User: The target is an (S)-ureidoglycine aminohydrolase cupin domain-containing protein from saccharomyceta.

Target sequence: MALPFKHFAKAQSDFKPPLIANENAFLGDIVSSTDTEKPITSGFYRLEKGTPLVYTYTYHETKIIVEGEFDITDETGQSVHAVAGDVFYFPKGSVITFTTKSYGLGFFTGQRKEGAA

Starting nanobody, numbered sequentially along the chain: QVQLVESGGGLVQAGDSLRLSCAASGRTSSTYHMGWFRQALGKEREFVAVIFSSSVNTYYTDSVKGRFTISRDNAKNTVYLQMNSLKPEDTAVYYCARSDKAGIFSPGDTSDYDYWGQGTQVTVSS

Modelled complex:
């Protein structure tokens, strides 16, 4: 059985993630693999200036910042000012705080089912 | 099982300071966030402050920014709320709360907190 790839043209600009938390945190999945054991899900996360988004990972995730800026802090006290092009790995079990002075947009792939964020 | 006990409330005059304490008992593991809420007579419980599990990140409701400071002493399993420049509108029962929530944590949402203290009364007279 042939398996076609999927193409999401201009997704960075055209996909509008819905509000998922607080007044200012937007997250939406664009694609998920269909396997039941080790699915991956990709999507976009946008944060506007305001309430920090605090996230406890129950899965592994990578994220690239594609627009704007974030300040990203973990439980060790490590803090990074992230800009477009910066790549992060968030291990399962980590607690991450996201803030921004303006806005930030990231593309992520996490080892989770669709909608599990 | 986690138990939380607030102390340090009382009657003070406007402009005074108070420090609330929240002592936790029971074994604390891994990741959790600690918050303070307050409830004035006839009103809903409202968010005051949170200290995230990292201990370096805090967040406050606008009406207390610059006057209140939340802090944590992990050696004592105690969270504090330092309240300076108290106003009559700060009068309320103050509650300590703990969240062990995975995924998204919304600090102002009472349903995101798993454990609550009994509350301590703070009364600010004019």
């Amino acid at each position: 059985m042939a398996l076609p790839f999927k193409h999401f043209a201009k997704a960075q600009s055209d996909f509008k993630p819905p509000l998922i938390a607080n007044e200012n945190a937007f997250l939406g999945d664009i694609v998920s693999s269909t396997d039941t054991e080790k699915p991956i899900t990709s999507g976009f996360y946008r944060l506007e200036k305001g309430t920090p988004l605090v996230y406890t990972y129950t899965y592994h995730e990578t994220k690239i910042i594609v627009e704007g800026e974030f300040d990203i802090t973990d439980e060790t006290g490590q803090s990074v000012h992230a800009v477009a092009g910066d790549v992060f790995y968030f291990p399962k079990g980590s607690v991450i705080t996201f803030t921004t002075k303006s806005y930030g947009l990231g593309f992520f792939t996490g080892q989770r089912k669709e909608g599990a964020a | 099982q986690v138990q939380l006990v607030e102390s340090g409330g009382g009657l003070v005059q406007a402009g005074d300071s108070l420090r609330l304490s929240c002592a936790a008992s029971g074994r604390t593991s891994s990741t959790y966030h600690m918050g303070w809420f307050r409830q004035a007579l006839g009103k809903e419980r409202e968010f005051v402050a949170v200290i995230f599990s990292s201990s370096v990140n805090t967040y406050y409701t606008d009406s207390v920014k610059g006057r209140f400071t939340i802090s944590r002493d992990n050696a004592k399993n105690t969270v504090y709320l330092q309240m300076n420049s108290l106003k009559p509108e700060d009068t309320a029962v103050y509650y300590c709360a703990r969240s062990d929530k995975a995924g998204i944590f919304s600090p102002g949402d009472t349903s995101d907190y798993d454990y609550w203290g009994q509350g301590t009364q703070v009364t600010v007279s004019s």

All structures and outcomes here are computed predictions, with nothing measured in a lab.

The first round changes the nanobody's I to V at position 104, in CDR3, where I104 rests against target I20 and Y55. Is this variant predicted to bind worse?

Advisor: Yes, worse, so the starting design remains the baseline. The variant has no reliably predicted pose. Valine is one carbon shorter, and probably fills less of the hydrophobic patch on the target.

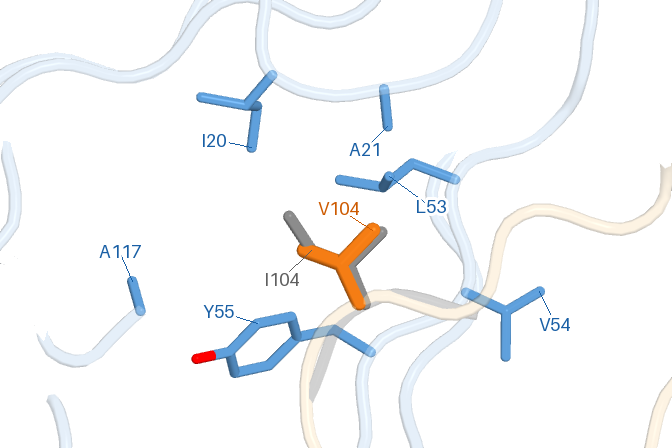
I to V at position 104, with the old side chain gray, the new one orange, and target residues including I20, A21 and Y55 blue. The close-ups each come from a single predicted structure, whose polar contacts are dashed; the text goes by what most predictions agree on, which may be fewer bonds.

User: In CDR2, F52 lies against target P52 and V54. How would F to Y at position 52 change the modelled interaction?

Advisor: It would weaken it, and the baseline stays. The nanobody can no longer be placed with confidence. The added hydroxyl may crowd this spot or be buried without a partner.

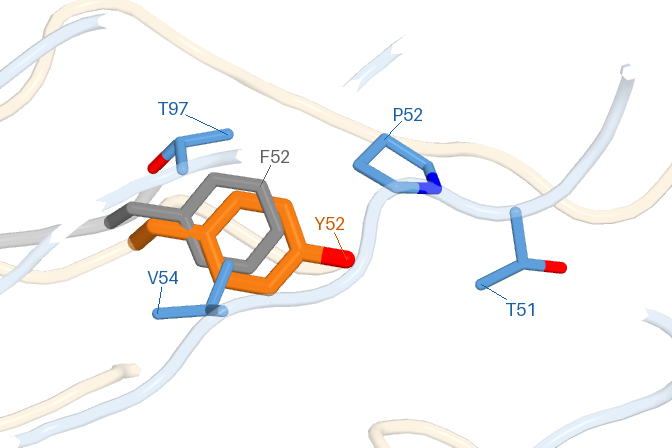
F to Y at position 52, near target T51, P52, V54 and T97.

User: N57, also in CDR2, touches target T97. Would N to V at position 57 help or hurt in the predictions?

Advisor: Neither, really, so the mutation is not kept. Valine contacts target T73 as well as T97. In this baseline the position seems to need only modest packing, which either small side chain can supply.

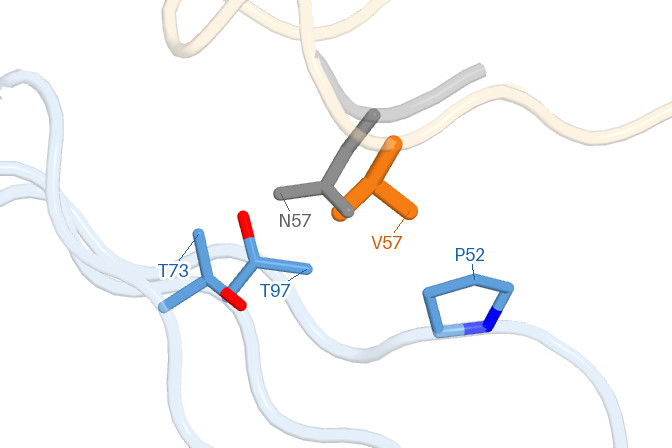
N to V at position 57, near target P52, T73 and T97.

User: G103 in CDR3 shares a backbone hydrogen bond with target T56. With G to S at position 103, should I expect a stronger binder than the baseline, or a weaker one?

Advisor: A weaker one is predicted, with no dependable pose, so glycine stays. Where two backbones come this close, there may be no room for a side chain, or the loop may need a conformation that glycine adopts more easily.

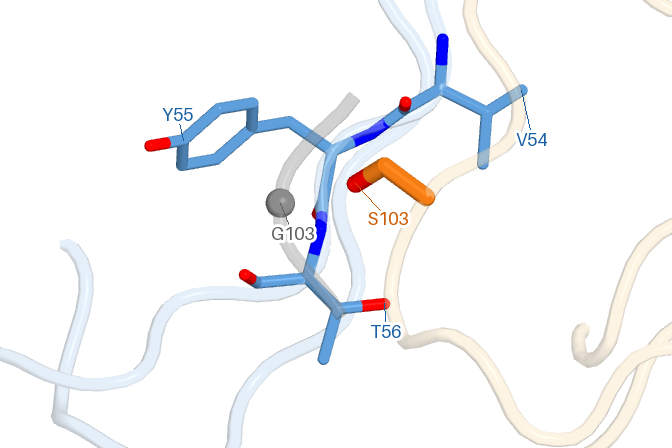
G to S at position 103, laid onto the baseline's pose beside target V54, Y55 and T56.

User: Y59 in CDR2 hydrogen-bonds to target T51 and leans on both T51 and P52. Does Y to R at position 59 do anything to predicted binding?

Advisor: Yes, it weakens it, and the mutation is dropped. The pose becomes uncertain. A flexible, charged arginine is probably a poor substitute for a flat ring against proline.

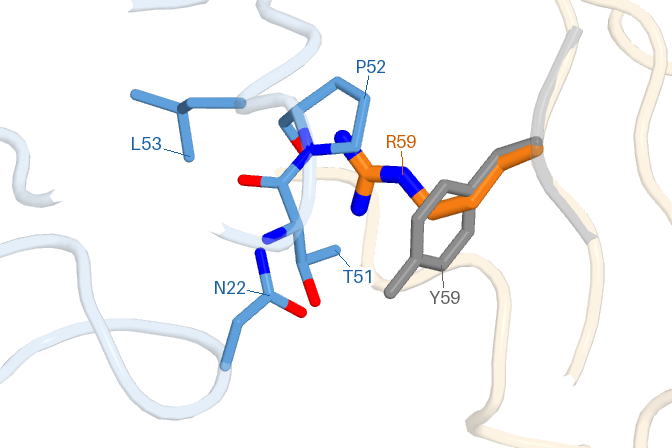
Y to R at position 59, laid onto the baseline's pose near target N22, T51, P52 and L53.

User: The next round is P to F at position 107, where the CDR3 proline touches target T51. Is this variant expected to bind worse?

Advisor: No, better, and it becomes the baseline. F107 spreads across target T51, P52 and V54. Elsewhere, binder S54 and N57 gain hydrogen bonds to target E75, while binder Y59 stops packing against target T51. The larger ring probably covers more nonpolar surface, and may also shift the nanobody so that CDR2 meets the glutamate more closely.

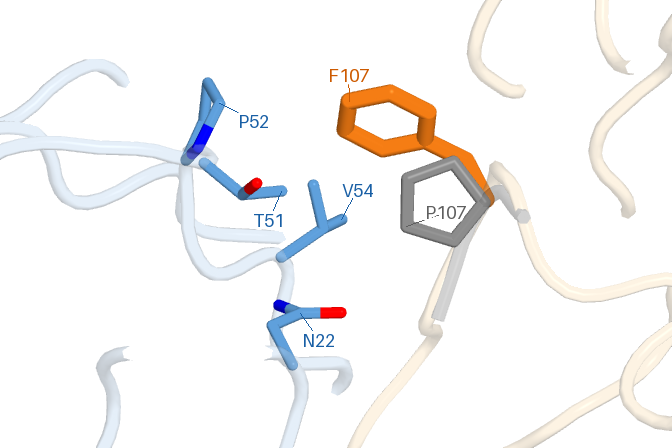
P to F at position 107, near target N22, T51, P52 and V54.

User: F105 in CDR3 packs against target V54, and their backbones share a hydrogen bond. How would F to L at position 105 change the interaction?

Advisor: It is predicted to weaken it greatly, so F105 stays. No convincing pose emerges. Leucine has the same backbone groups, which suggests that the ring itself matters, either for packing or for holding the loop in shape.

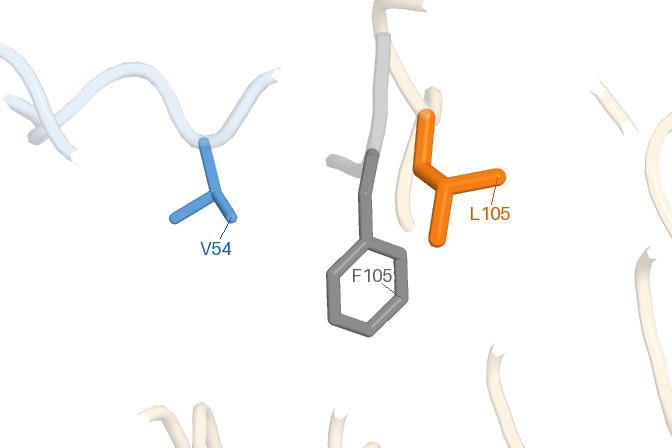
F to L at position 105, beside target V54.

User: Binder N57 now hydrogen-bonds to target E75. Would N to F at position 57 help or hurt the modelled interaction?

Advisor: Hurt, and badly, so the baseline is unchanged. The variant cannot be placed reliably. Phenylalanine is bulky and its side chain cannot donate a hydrogen bond, both likely drawbacks here. Valine's neutral result involves a smaller residue and an earlier baseline without that bond.

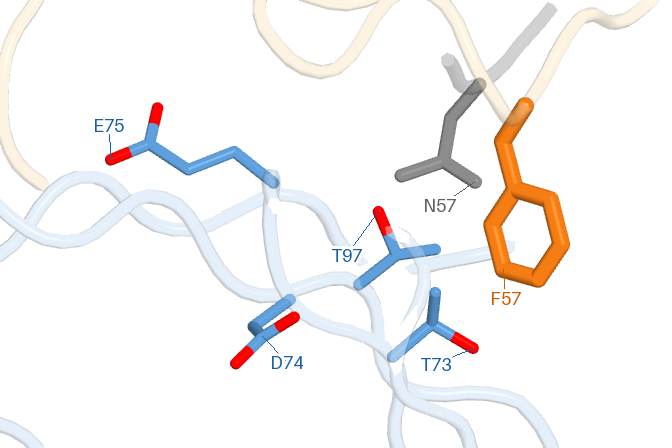
N to F at position 57, near target T73, D74, E75 and T97.

User: Binder F52 at this point rests on target V54. Does F to L at position 52 give a stronger predicted binder than the baseline, or a weaker one?

Advisor: A stronger one, and the mutation carries forward. L52 keeps the contact with target V54 and adds one with E75, while binder Y59 gains a hydrogen bond to target T97. Together with the tyrosine result, this suggests a tight space that suits a smaller hydrophobic side chain.

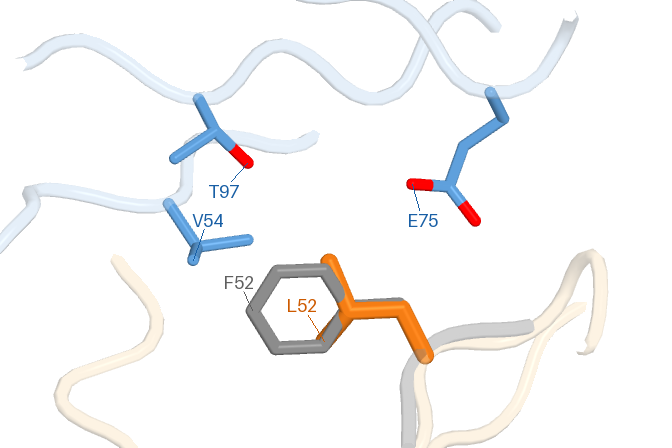
F to L at position 52, near target V54, E75 and T97.

User: H33 in CDR1 only grazes target T56 and V95. Does H to F at position 33 do anything to binding at all?

Advisor: Yes, it strengthens predicted binding and sets a new baseline. F33 settles against target V95. Binder S53 gains a hydrogen bond to target E75, though binder S54 loses its bond to that residue's backbone and binder Y59 loses its bond to target T97. A nonpolar ring is probably a better neighbour for valine than the polar histidine.

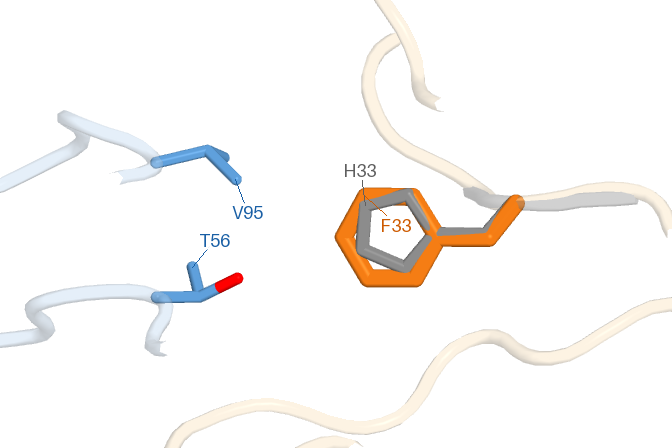
H to F at position 33, near target T56 and V95.

User: Binder Y59 is left lying against target P52. With Y to W at position 59, is the variant predicted to bind worse?

Advisor: Yes, worse, so tyrosine stays. W59 contacts target V54 instead of P52, and binder F33 also reaches V54. Meanwhile, target E75 loses a hydrogen bond from binder S53 and packing from binder S54. The bigger ring seems to nudge CDR2 away from its fit around the glutamate.

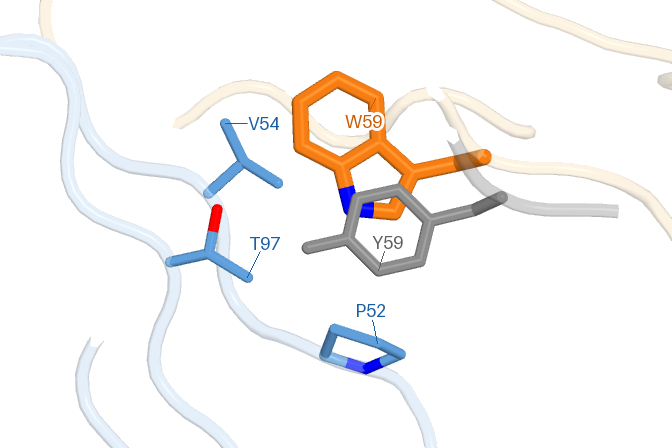
Y to W at position 59, near target P52, V54 and T97.

User: S53 in CDR2 hydrogen-bonds to target E75 through both its backbone and its side chain. How would S to V at position 53 change the computed interaction?

Advisor: It would weaken it sharply, and the mutation is discarded. There is no trustworthy pose to inspect. Valine lacks the hydroxyl, and its branched side chain may also keep the carboxylate away from the backbone.

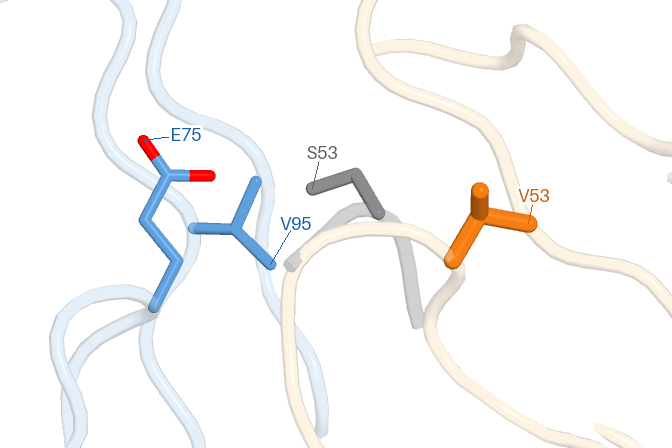
S to V at position 53, near target E75 and V95.

User: Binder N57 now hydrogen-bonds to target E75 and to the backbone of target D74. Would N to K at position 57 help or hurt?

Advisor: It is predicted to hurt a great deal, so N57 stays. The pose is unresolved. A positive charge looks attractive beside two acidic residues, but lysine is probably too long to reproduce the bonds of the short amide.

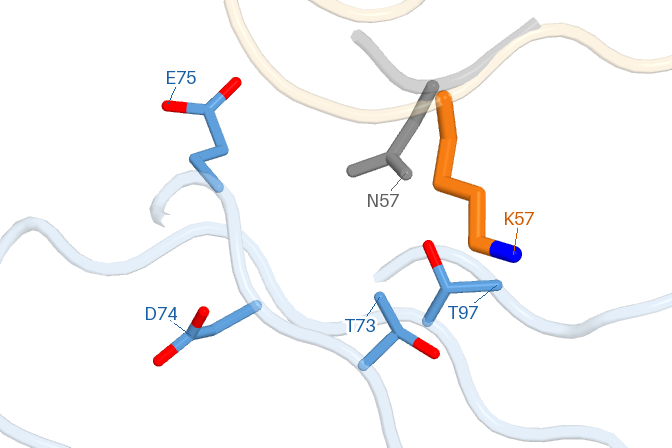
N to K at position 57, near target T73, D74, E75 and T97.

User: V56 in CDR2 just brushes target G77. Which better describes V to G at position 56: a stronger predicted binder than the baseline, or a weaker one?

Advisor: A much weaker one, so valine is retained. G56 makes no consistent contact with the target. Binder S55 now touches target E75, and binder S53 loses a hydrogen bond to it. Valine's faint contact does not explain so large an effect, but glycine may loosen the loop that holds the glutamate.

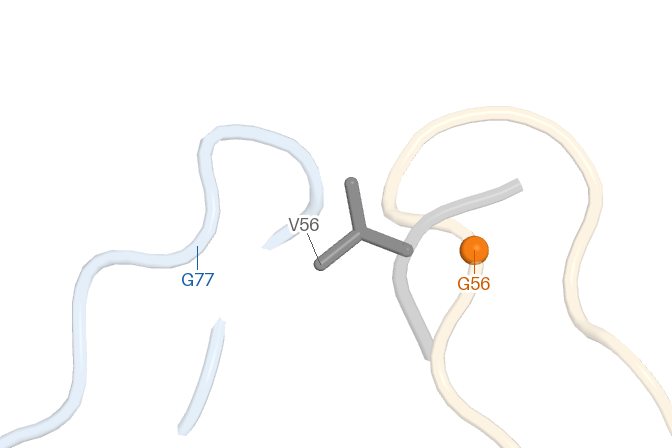
V to G at position 56, beside target G77.

User: This round returns to binder N57, with its bonds to target E75 and the D74 backbone. Does N to R at position 57 do anything to expected binding?

Advisor: Yes, it weakens it severely, and the baseline holds. No reliable pose is found. Arginine has plenty of hydrogen-bond donors, so, as with lysine, size and geometry appear to count for more than complementary charge.

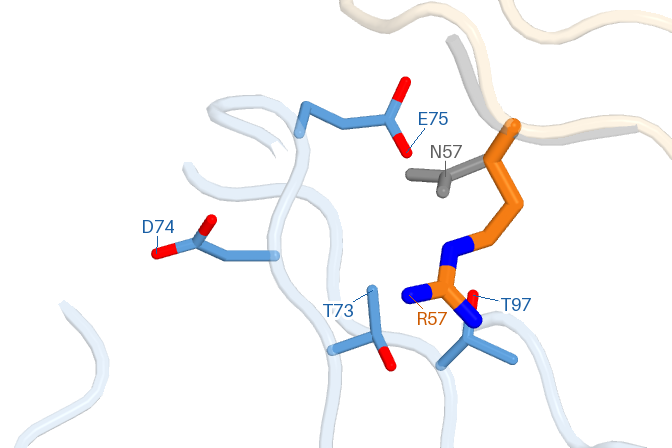
N to R at position 57, laid onto the baseline's pose near target T73, D74, E75 and T97.

User: A102 in CDR3 has only glancing contact with target T56 and T58. Is A to Q at position 102 going to make predicted binding worse?

Advisor: No, better, and this variant becomes the baseline. Q102 packs against target T58. The longer side chain probably spans a gap that alanine leaves open, and no new hydrogen bond is predicted.

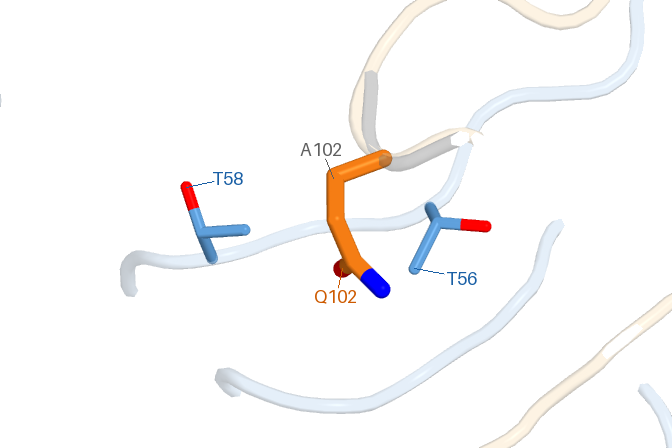
A to Q at position 102, near target T56 and T58.

User: Binder F105 still has its packing and backbone hydrogen bond with target V54. How would F to Y at position 105 change the modelled interaction?

Advisor: It would weaken it drastically, so the mutation is not kept. The nanobody's placement becomes uncertain. The only addition is a hydroxyl, so the ring may sit in surroundings too snug or too nonpolar to accept one.

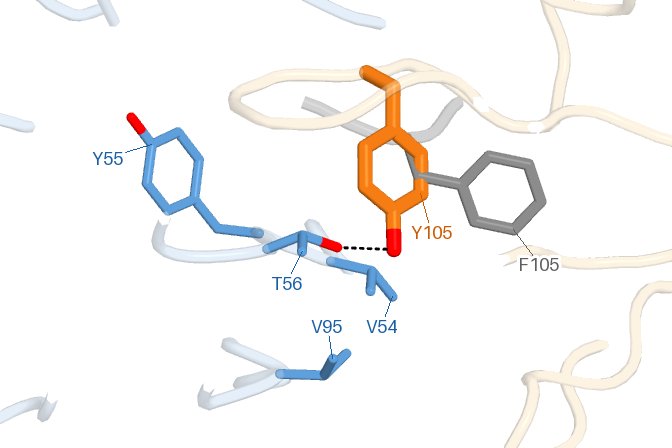
F to Y at position 105, near target V54, Y55, T56 and V95.

User: Starting from those same contacts with target V54, would F to I at position 105 help or hurt in the predictions?

Advisor: Hurt, by a wide margin, and F105 stays. Again there is no credible pose. Taken with leucine and tyrosine, this suggests that neither hydrophobicity nor aromaticity is enough alone, and that the site favors a plain phenyl ring.

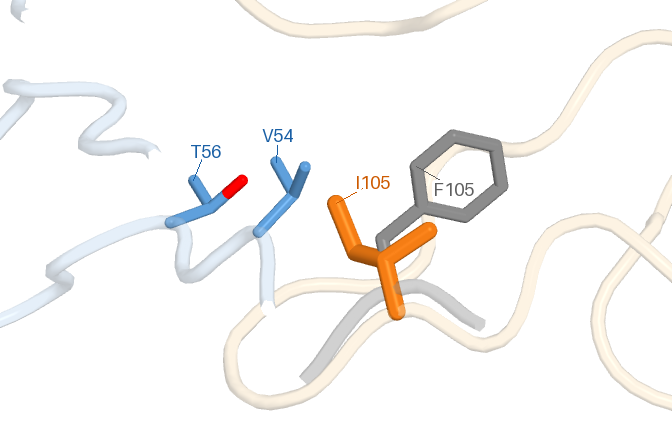
F to I at position 105, near target V54 and T56.

User: Which design comes out best overall?

Advisor: The one carrying P to F at position 107, F to L at position 52, H to F at position 33 and A to Q at position 102. It is predicted to bind far better than the starting nanobody, and its interface is modelled with confidence.

Final sequence: QVQLVESGGGLVQAGDSLRLSCAASGRTSSTYFMGWFRQALGKEREFVAVILSSSVNTYYTDSVKGRFTISRDNAKNTVYLQMNSLKPEDTAVYYCARSDKQGIFSFGDTSDYDYWGQGTQVTVSS

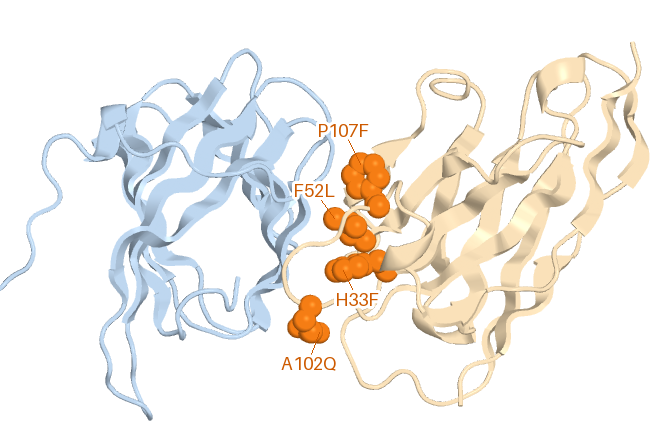
The whole final complex, with the target pale blue, the binder pale orange, and side chains that differ from the start as orange spheres.

User: So what does this target want from a binder?

Advisor: The predictions favor a CDR3 that pairs backbone to backbone with a target strand, binder G103 with target T56 and binder F105 with target V54. Around that pairing they favor well-fitted hydrophobic side chains: I104 against target I20, A21 and Y55, F107 over target P52 and V54, and F33 from CDR1 on target V95. Binder Q102 extends the packing to target T58. Binder S106 hydrogen-bonds to target N22, though no round tests it.

In CDR2, they favor small hydrogen-bond donors around target E75, supplied by binder S53, S54 and N57, with N57 also reaching the backbone of target D74. Alongside these, a compact L52 fits against target V54 and E75, Y59 covers target P52 and T97, and binder V56 may steady the loop.

The predictions argue against replacing the binder's G103 or F105, shortening I104, removing the hydroxyl of S53, or putting glycine at position 56. They also disfavor tyrosine at 52, arginine or tryptophan at 59, and long or bulky side chains at 57, even positively charged ones beside the target's acidic residues.